Editing a minibinder against the ABC transporter protein YxlF

The binder covers a largely hydrophobic patch of helices and loops, rich in aromatic side chains and rimmed with charged ones, on the putative ABC transporter ATP-binding protein YxlF from Tissierellales. All structures are computed, and computation alone decides whether an edit strengthens binding, weakens it or leaves it alone.

Target sequence, possibly one domain of the protein: MKIEVIKLVKNYGWIKALDDISLSIIGSGIYGLLGFEGAGKTTFMRILSTVTAKTSGEIYIDGISIENKKAIRKMIGYLPREFSFYPDFTVYETLDYFAVLSGKKFLRGEIYDILERVNLQDLYKEKIKTLSKSMKKRLGIAVITVKDPQVIIADEPTAGLDKEEKVRIKNIFFEIGKDKTVILSASVAEDMEGCNTIIVLNRGNVIYNGMVLEDACMKFREKEV

Starting binder, 89 residues: MSRKLTKKERKKVKKVSKRIQKLTKKDLKKVKKEGKYESYLKLYYLLEFIYNNINRLEPEDNKELKDFLKKNLKELKKLIKEAKRKEAQ

Structure prediction before any mutation:
């Protein structure tokens, strides 16, 4: 799996949300996207996920142009920063209706196996309204992985969680990243721990792209000055 | 990984799609009666998540549901903006 981004620009009127970004993501693993609020993280992820159109530049995913939205969408699971479920549905019902809508036929045992991967197997009868924020995020991961995408894009999936909950969600992504490409974002450097590669964004520009957390942290913190 | 749906699978998708449309119409009437910013926003996030997930299927299989969700997301955006302005007054 290879993601190539060439001179990517996104404008919202006069604001350059992404300003000439070029980068490559190669192979399976966890790719961290680090930056302060407003750095362009959500915009970048939404463009890769075909939720928002770019202004200019080129993007290829496994040699397929981002302009081929049908082909690209089949490869990508996208977890947005904010999402919700029907509060009176059970965990099982929720995952099941997304599975049906994805066009993939599942046996009941397969639904339970997916819930187990996100540590929700014991809550399958519980109503969504009784779930914690962390449990809802884990159910969101289950939903976007139902169709077995090769690329997972998660927008700040650990935001607002305590350390133990962050570790649980990161471990789910680490398992997925063993054979898939995972891109996850954060606005705090600590949440990049365990990523194979870290990309630092600032004001729509890439200011670091490497494997050393300490170097990424230094570049990230320089922009607070 | 993606394949054409069988006749049985298409029936299931249609049944779920109709259920979602009925639930959404009911929920929209409820949140409009309440007029609360938070209620509009929660419904928006719910529909957006469904829309983004089904937007990764073949368009022909879910066109009616996609069109329904897109229309209601546009309406909810307007209602959210209006409710936000009233809160600021």
């Amino acid at each position: 799996m290879k993601i190539e981004v060439i001179k990517l620009v996104k404008n919202y009127g006069w604001i350059k949300a992404l300003d000439d970004i070029s980068l490559s993501i190669i192979g399976s693993g966890i790719y961290g996207l680090l930056g302060f609020e407003g750095a362009g993280k959500t915009t970048f992820m939404r463009i890769l996920s075909t939720v928002t159109a770019k202004t200019s530049g080129e993007i290829y995913i496994d040699g397929i142009s981002i302009e081929n939205k049908k082909a690209i969408r089949k490869m990508i699971g996208y977890l947005p920063r904010e999402f919700s479920f029907y509060p009176d549905f059970t965990v099982y019902e929720t995952l099941d209706y997304f599975a049906v809508l994805s066009g993939k036929k599942f046996l009941r045992g397969e639904i339970y196996d997916i819930l187990e991967r996100v540590n929700l197997q014991d809550l399958y009868k519980e109503k969504i309204k009784t779930l914690s924020k962390s449990m809802k995020k884990r159910l969101g991961i289950a939903v976007i992985t139902v169709k077995d995408p090769q690329v997972i894009i998660a927008d700040e999936p650990t935001a607002g969680l305590d350390k133990e909950e962050k570790v649980r969600i990161k471990n789910i992504f680490f398992e997925i990243g063993k054979d898939k490409t995972v891109i996850l974002s954060a606005s705090v450097a600590e949440d990049m721990e365990g990523c194979n590669t870290i990309i630092v964004l600032n004001r729509g520009n890439v200011i670091y792209n490497g494997m050393v957390l300490e170097d990424a942290c230094m570049k990230f913190r320089e922009k607070e000055v | 990984m993606s394949r054409k749906l069988t006749k049985k699978e298409r029936k299931k998708v249609k049944k779920v799609s109709k259920r979602i449309q009925k639930l959404t119409k009911k929920d929209l009437k409820k949140v409009k009666k309440e007029g609360k910013y938070e209620s509009y926003l929660k419904l928006y996030y719910l529909l957006e998540f469904i829309y983004n997930n089904i937007n990764r299927l073949e368009p022909e299989d879910n066109k009616e549901l996609k069109d329904f969700l897109k229309k209601n997301l546009k309406e909810l955006k307007k209602l959210i903006k209006e409710a936000k302005r009233k809160e600021a007054q």

The binder's first helix lies along target F89, Y97, V100 and L101. Its second helix meets the target loop from E82 to Y86 and sets binder F49 among hydrophobic side chains. Each candidate is made from the incumbent, the best design so far, and compared with it. Edited positions always belong to the binder.

1. What do V13->D in the first helix and N55->E in the second do to binding? Result: Predicted binding is about the same, so the starting design stays. D13 touches target V100 as the valine did. Position 55 leaves target R73 for a salt bridge with K147, a backbone hydrogen bond with L101 and contact with S102, while binder L57 loses target L101. The new polar contacts bring no net benefit.

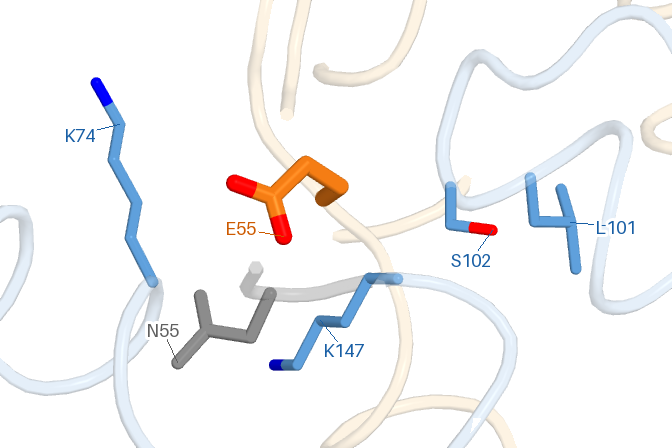
N55->E near target K74, L101, S102 and K147, with the old binder overlaid on the new pose, the old side chain gray, the new orange and target residues blue. In every panel, a dashed line is a polar contact in that particular model; the description keeps to bonds found in a majority of the models.

2. How does L46->Q, in the second helix, fare? Result: It is an equivalent predicted binder and is not kept. Glutamine retains leucine's contacts with target S84, F85 and Y86 and adds a hydrogen bond to S84. This loop apparently accepts a polar side chain of similar reach.

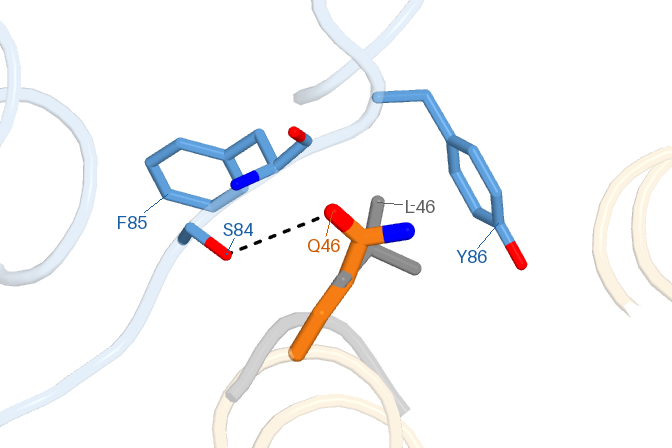
L46->Q beside target S84, F85 and Y86.

3. What follows from Y45->K and F49->Y, both in the second helix? Result: Predicted binding holds level, and the incumbent stands. K45 forms a salt bridge with target E82 but gives up F83. Y49 hydrogen-bonds to the backbone of target G140 and keeps most of the ring's hydrophobic neighbours, though not L79 or F98. Polar gains may offset lost packing.

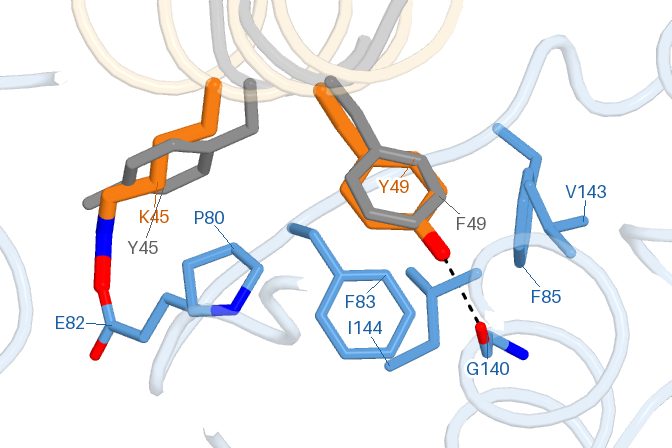
F49->Y and Y45->K with target P80, E82, F83, F85, G140, V143 and I144.

4. Does L46->V change anything? Result: This candidate is a comparable predicted binder and is set aside. Valine is shorter than leucine, yet still reaches target S84, F85 and Y86, which may be all this position needs to do.

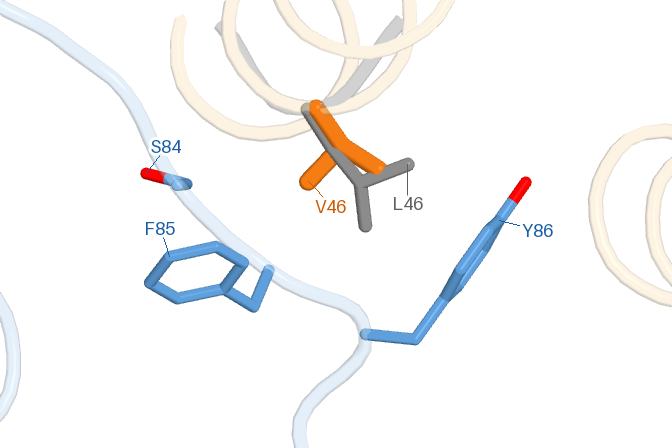
L46->V beside target S84, F85 and Y86.

5. What happens with I50->G in the second helix and E60->V in the following loop? Result: Little changes in predicted binding, and neither edit is kept. Isoleucine rested against target Y86, Y97 and F98, whereas glycine only grazes F98. V60 reaches target L101, where glutamate had no lasting partner. One hydrophobic contact may compensate for the others, but the pair cannot show this.

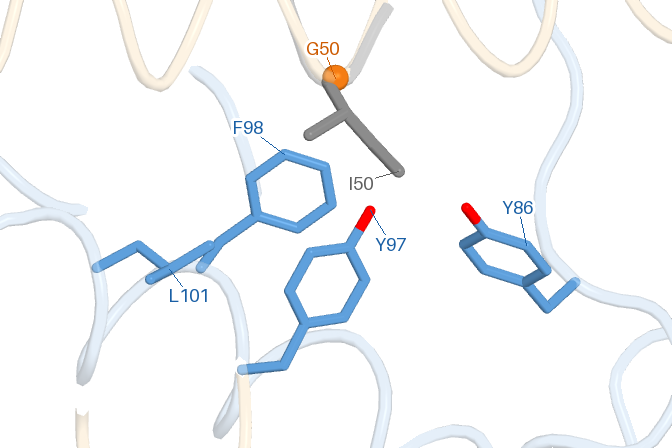
I50->G with target Y86, Y97, F98 and L101.

6. What is the effect of N52->E, in the second helix? Result: The edit is predicted to improve binding, and this candidate becomes the incumbent. Asparagine only brushed target V51, while the longer glutamate lies against it. Elsewhere, binder R3 and L5 gain target K105 and V100 respectively, and binder S17 hydrogen-bonds to target Y97, though binder I54 and R56 each lose a contact. Glutamate shows no salt bridge, so the benefit may come from its reach or from a small shift of the whole binder.

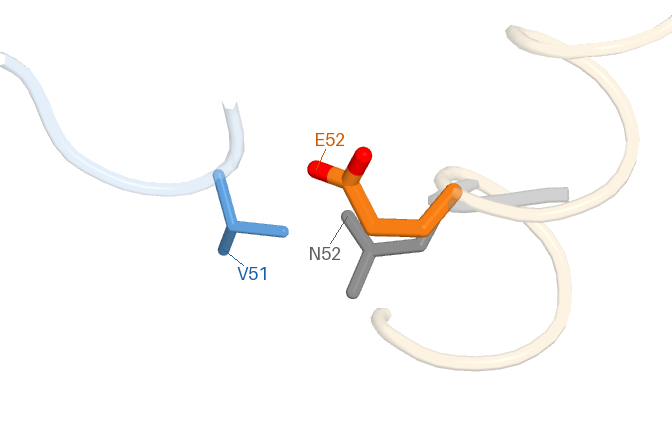
N52->E beside target V51.

7. How does the second helix respond to L46->A with R56->K? Result: The candidate is a far poorer predicted binder and is discarded. Alanine touches only target S84, losing the rings of F85 and Y86. Arginine hydrogen-bonded to the backbone of target S49 and lay against S49 and R73; lysine trades these for a backbone hydrogen bond with target K147. Binder T24 also loses its hydrogen bond to target Y86. Either the uncovered rings or the loss of arginine's broad, hydrogen-bonding tip could be responsible.

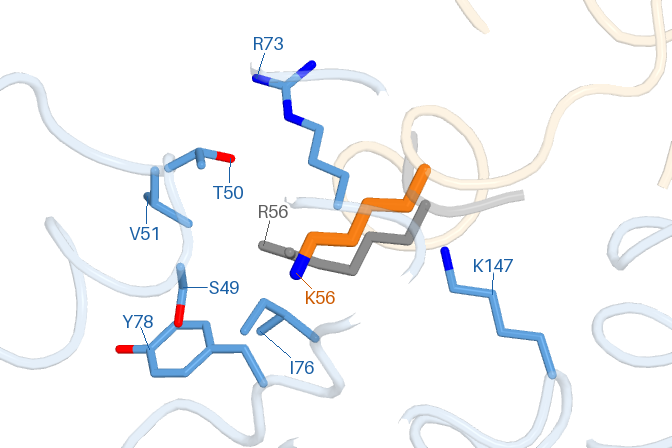
R56->K with target S49, V51, R73 and K147 among its neighbours.

8. What does Q21->K do in the first helix? Result: It makes no clear difference to predicted binding and is not adopted. Neither side chain holds a steady contact with the target, so the added charge probably has little to act on.

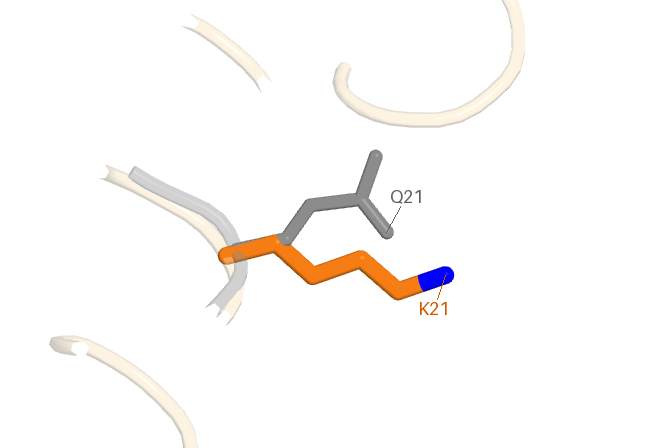
Q21->K, with no target residue near enough to draw.

9. What comes of D61->R and N62->D, in the loop after the second helix? Result: This is a better predicted binder, and both edits join E52 in the incumbent. Where D61 had no regular partner, R61 hydrogen-bonds to the backbone of target V100 and leans on L101. D62 keeps asparagine's contact with target L101 and hydrogen-bonds to target Y97, which binder S17 releases. Binder E58 gains a backbone hydrogen bond with target L101. Arginine's length and aspartate's ability to accept a bond from tyrosine plausibly fasten the loop to this target helix, although neither edit is tested alone.

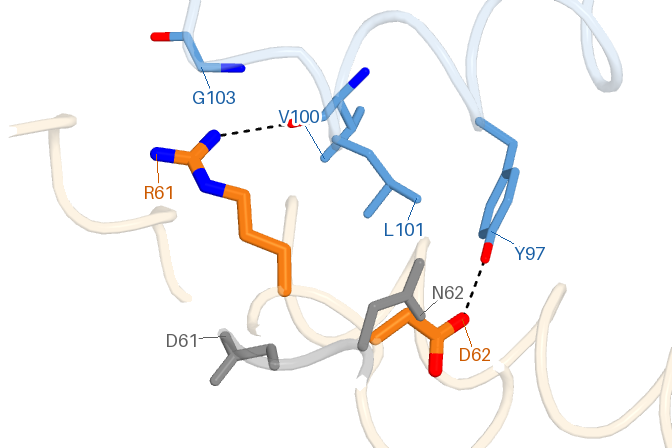
D61->R and N62->D with target Y97, V100, L101 and G103.

10. How does F49->Y fare alongside K12->N in the first helix? Result: The pair is predicted to leave binding much as it is, so the incumbent remains. N12 loses lysine's salt bridge with target D96. Y49 again bonds to the backbone of target G140 and loses L79, suggesting that the pocket accepts either ring. Binder E52 regains target V51, a contact that had lapsed in the incumbent and so seems dispensable.

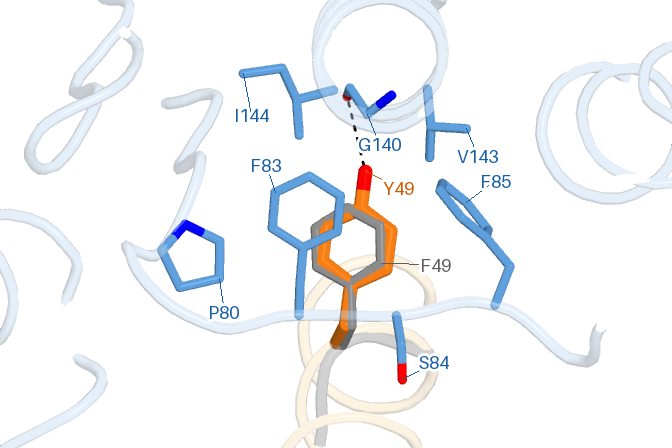
F49->Y among target P80, F83, F85, G140, V143 and I144.

11. What about N53->T in the second helix with R61->N in the loop? Result: The candidate ties in predicted binding and is not carried forward. T53 keeps target F98 but loses V143. N61 still touches target L101 and hydrogen-bonds to its backbone instead of that of V100. A backbone bond here may matter more than arginine's charge.

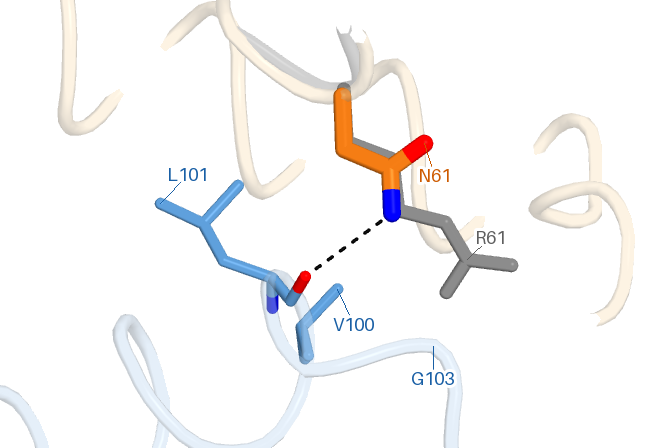
R61->N with target V100, L101 and G103.

12. Where do T24->V in the first helix and L46->N lead? Result: Together they are predicted to impair binding, and both are dropped. Valine touches target Y86 but has no hydroxyl, and threonine's hydrogen bonds to that residue disappear, although binder D27 gains one. N46 bonds to the backbone of target S84 and leaves F85 and Y86. Binder F49 and R56 also lose contacts. A looser hold on target Y86 is a plausible cause, as in candidate 7, but the blame cannot be divided between the edits.

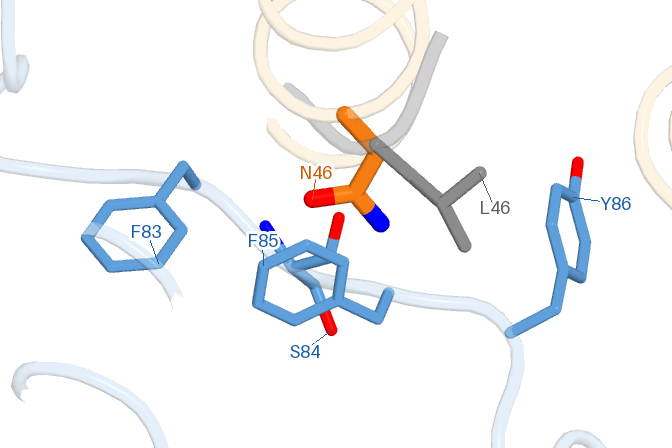
L46->N with target F83, S84, F85 and Y86.

13. How do Y45->E and L46->M compare with the incumbent? Result: They give a similar predicted binder and are not retained. Flexible, hydrophobic methionine keeps target F85 and Y86 and adds S84. E45 sits near the like charge of target E82 with no evident net penalty, perhaps because water screens the repulsion.

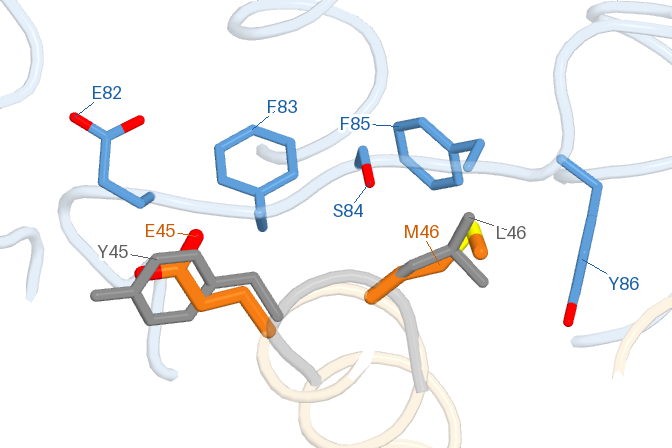
L46->M and Y45->E along target E82, F83, S84, F85 and Y86.

14. What does L46->K do on its own? Result: Predicted binding is essentially unchanged, and leucine stays. Lysine exchanges target F85 for S84 but still lies against Y86, presumably through the hydrocarbon part of its side chain. Every tolerated residue at position 46 touches Y86, whereas alanine and asparagine do not.

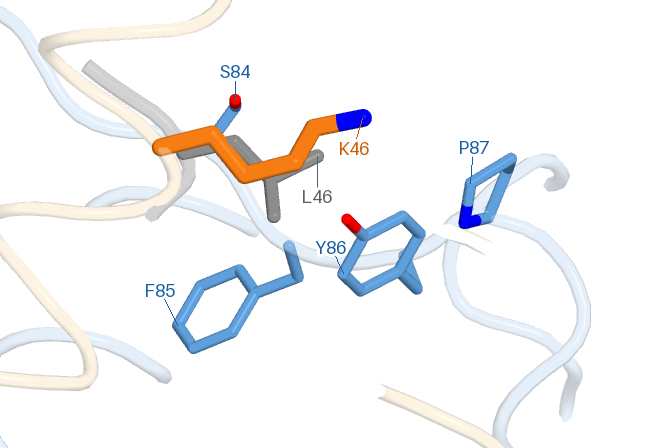
L46->K with target S84, F85, Y86 and P87.

15. What is the outcome of L23->Y in the first helix with Y45->F? Result: Binding is predicted to stay about level, leaving the incumbent in place. Y23 covers target Y86 and F89 as leucine did, and F45 still touches target E82. With the same partners, neither the added ring nor the removed hydroxyl appears to matter much.

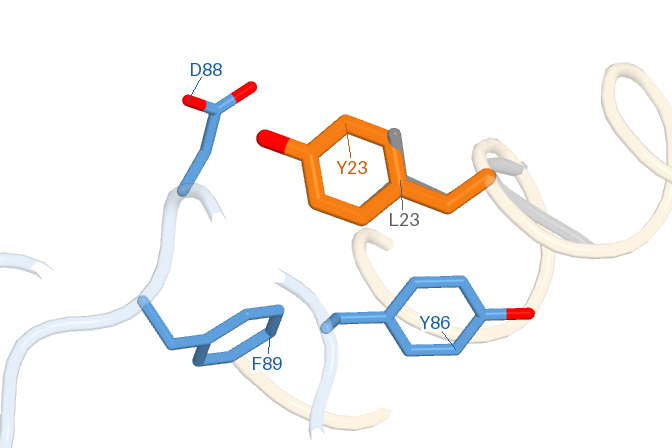
L23->Y with target Y86, D88 and F89.

The best design is candidate 9, which carries N52->E, D61->R and N62->D. It is a far better predicted binder than the start, and its interface is modelled with confidence.

Final sequence: MSRKLTKKERKKVKKVSKRIQKLTKKDLKKVKKEGKYESYLKLYYLLEFIYENINRLEPERDKELKDFLKKNLKELKKLIKEAKRKEAQ

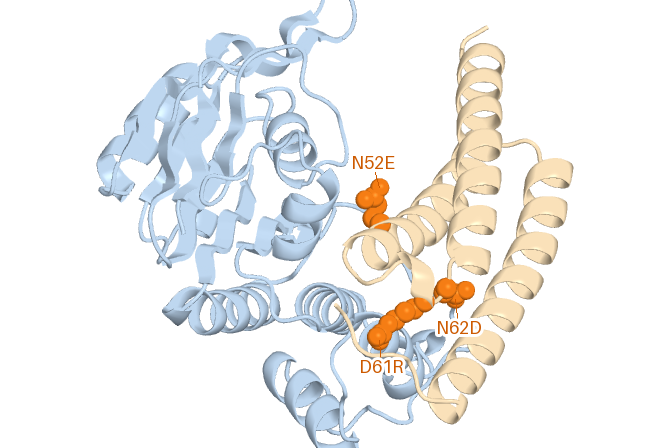
The final complex, with the target pale blue, the binder pale orange and side chains that differ from the start as orange spheres.

The predictions favor a hydrophobic centre edged with hydrogen bonds. An aromatic ring at binder position 49 sits among target P80, F83, F85, V143 and I144, while nonpolar binder residues 13, 16, 20 and 23 cover target Y86, F89, Y97, V100 and L101. The predicted gains come with glutamate at binder position 52 and with side chains at 61 and 62 that hydrogen-bond to the target's backbone near V100 and to its Y97. Binder positions 21 and 45 seem permissive, and 46 accepts varied chemistry provided it reaches target Y86. On the evidence of paired edits only, the predictions argue against losing that contact, removing the hydrogen bonds from binder T24 to target Y86, or replacing binder R56 beside target S49 and R73.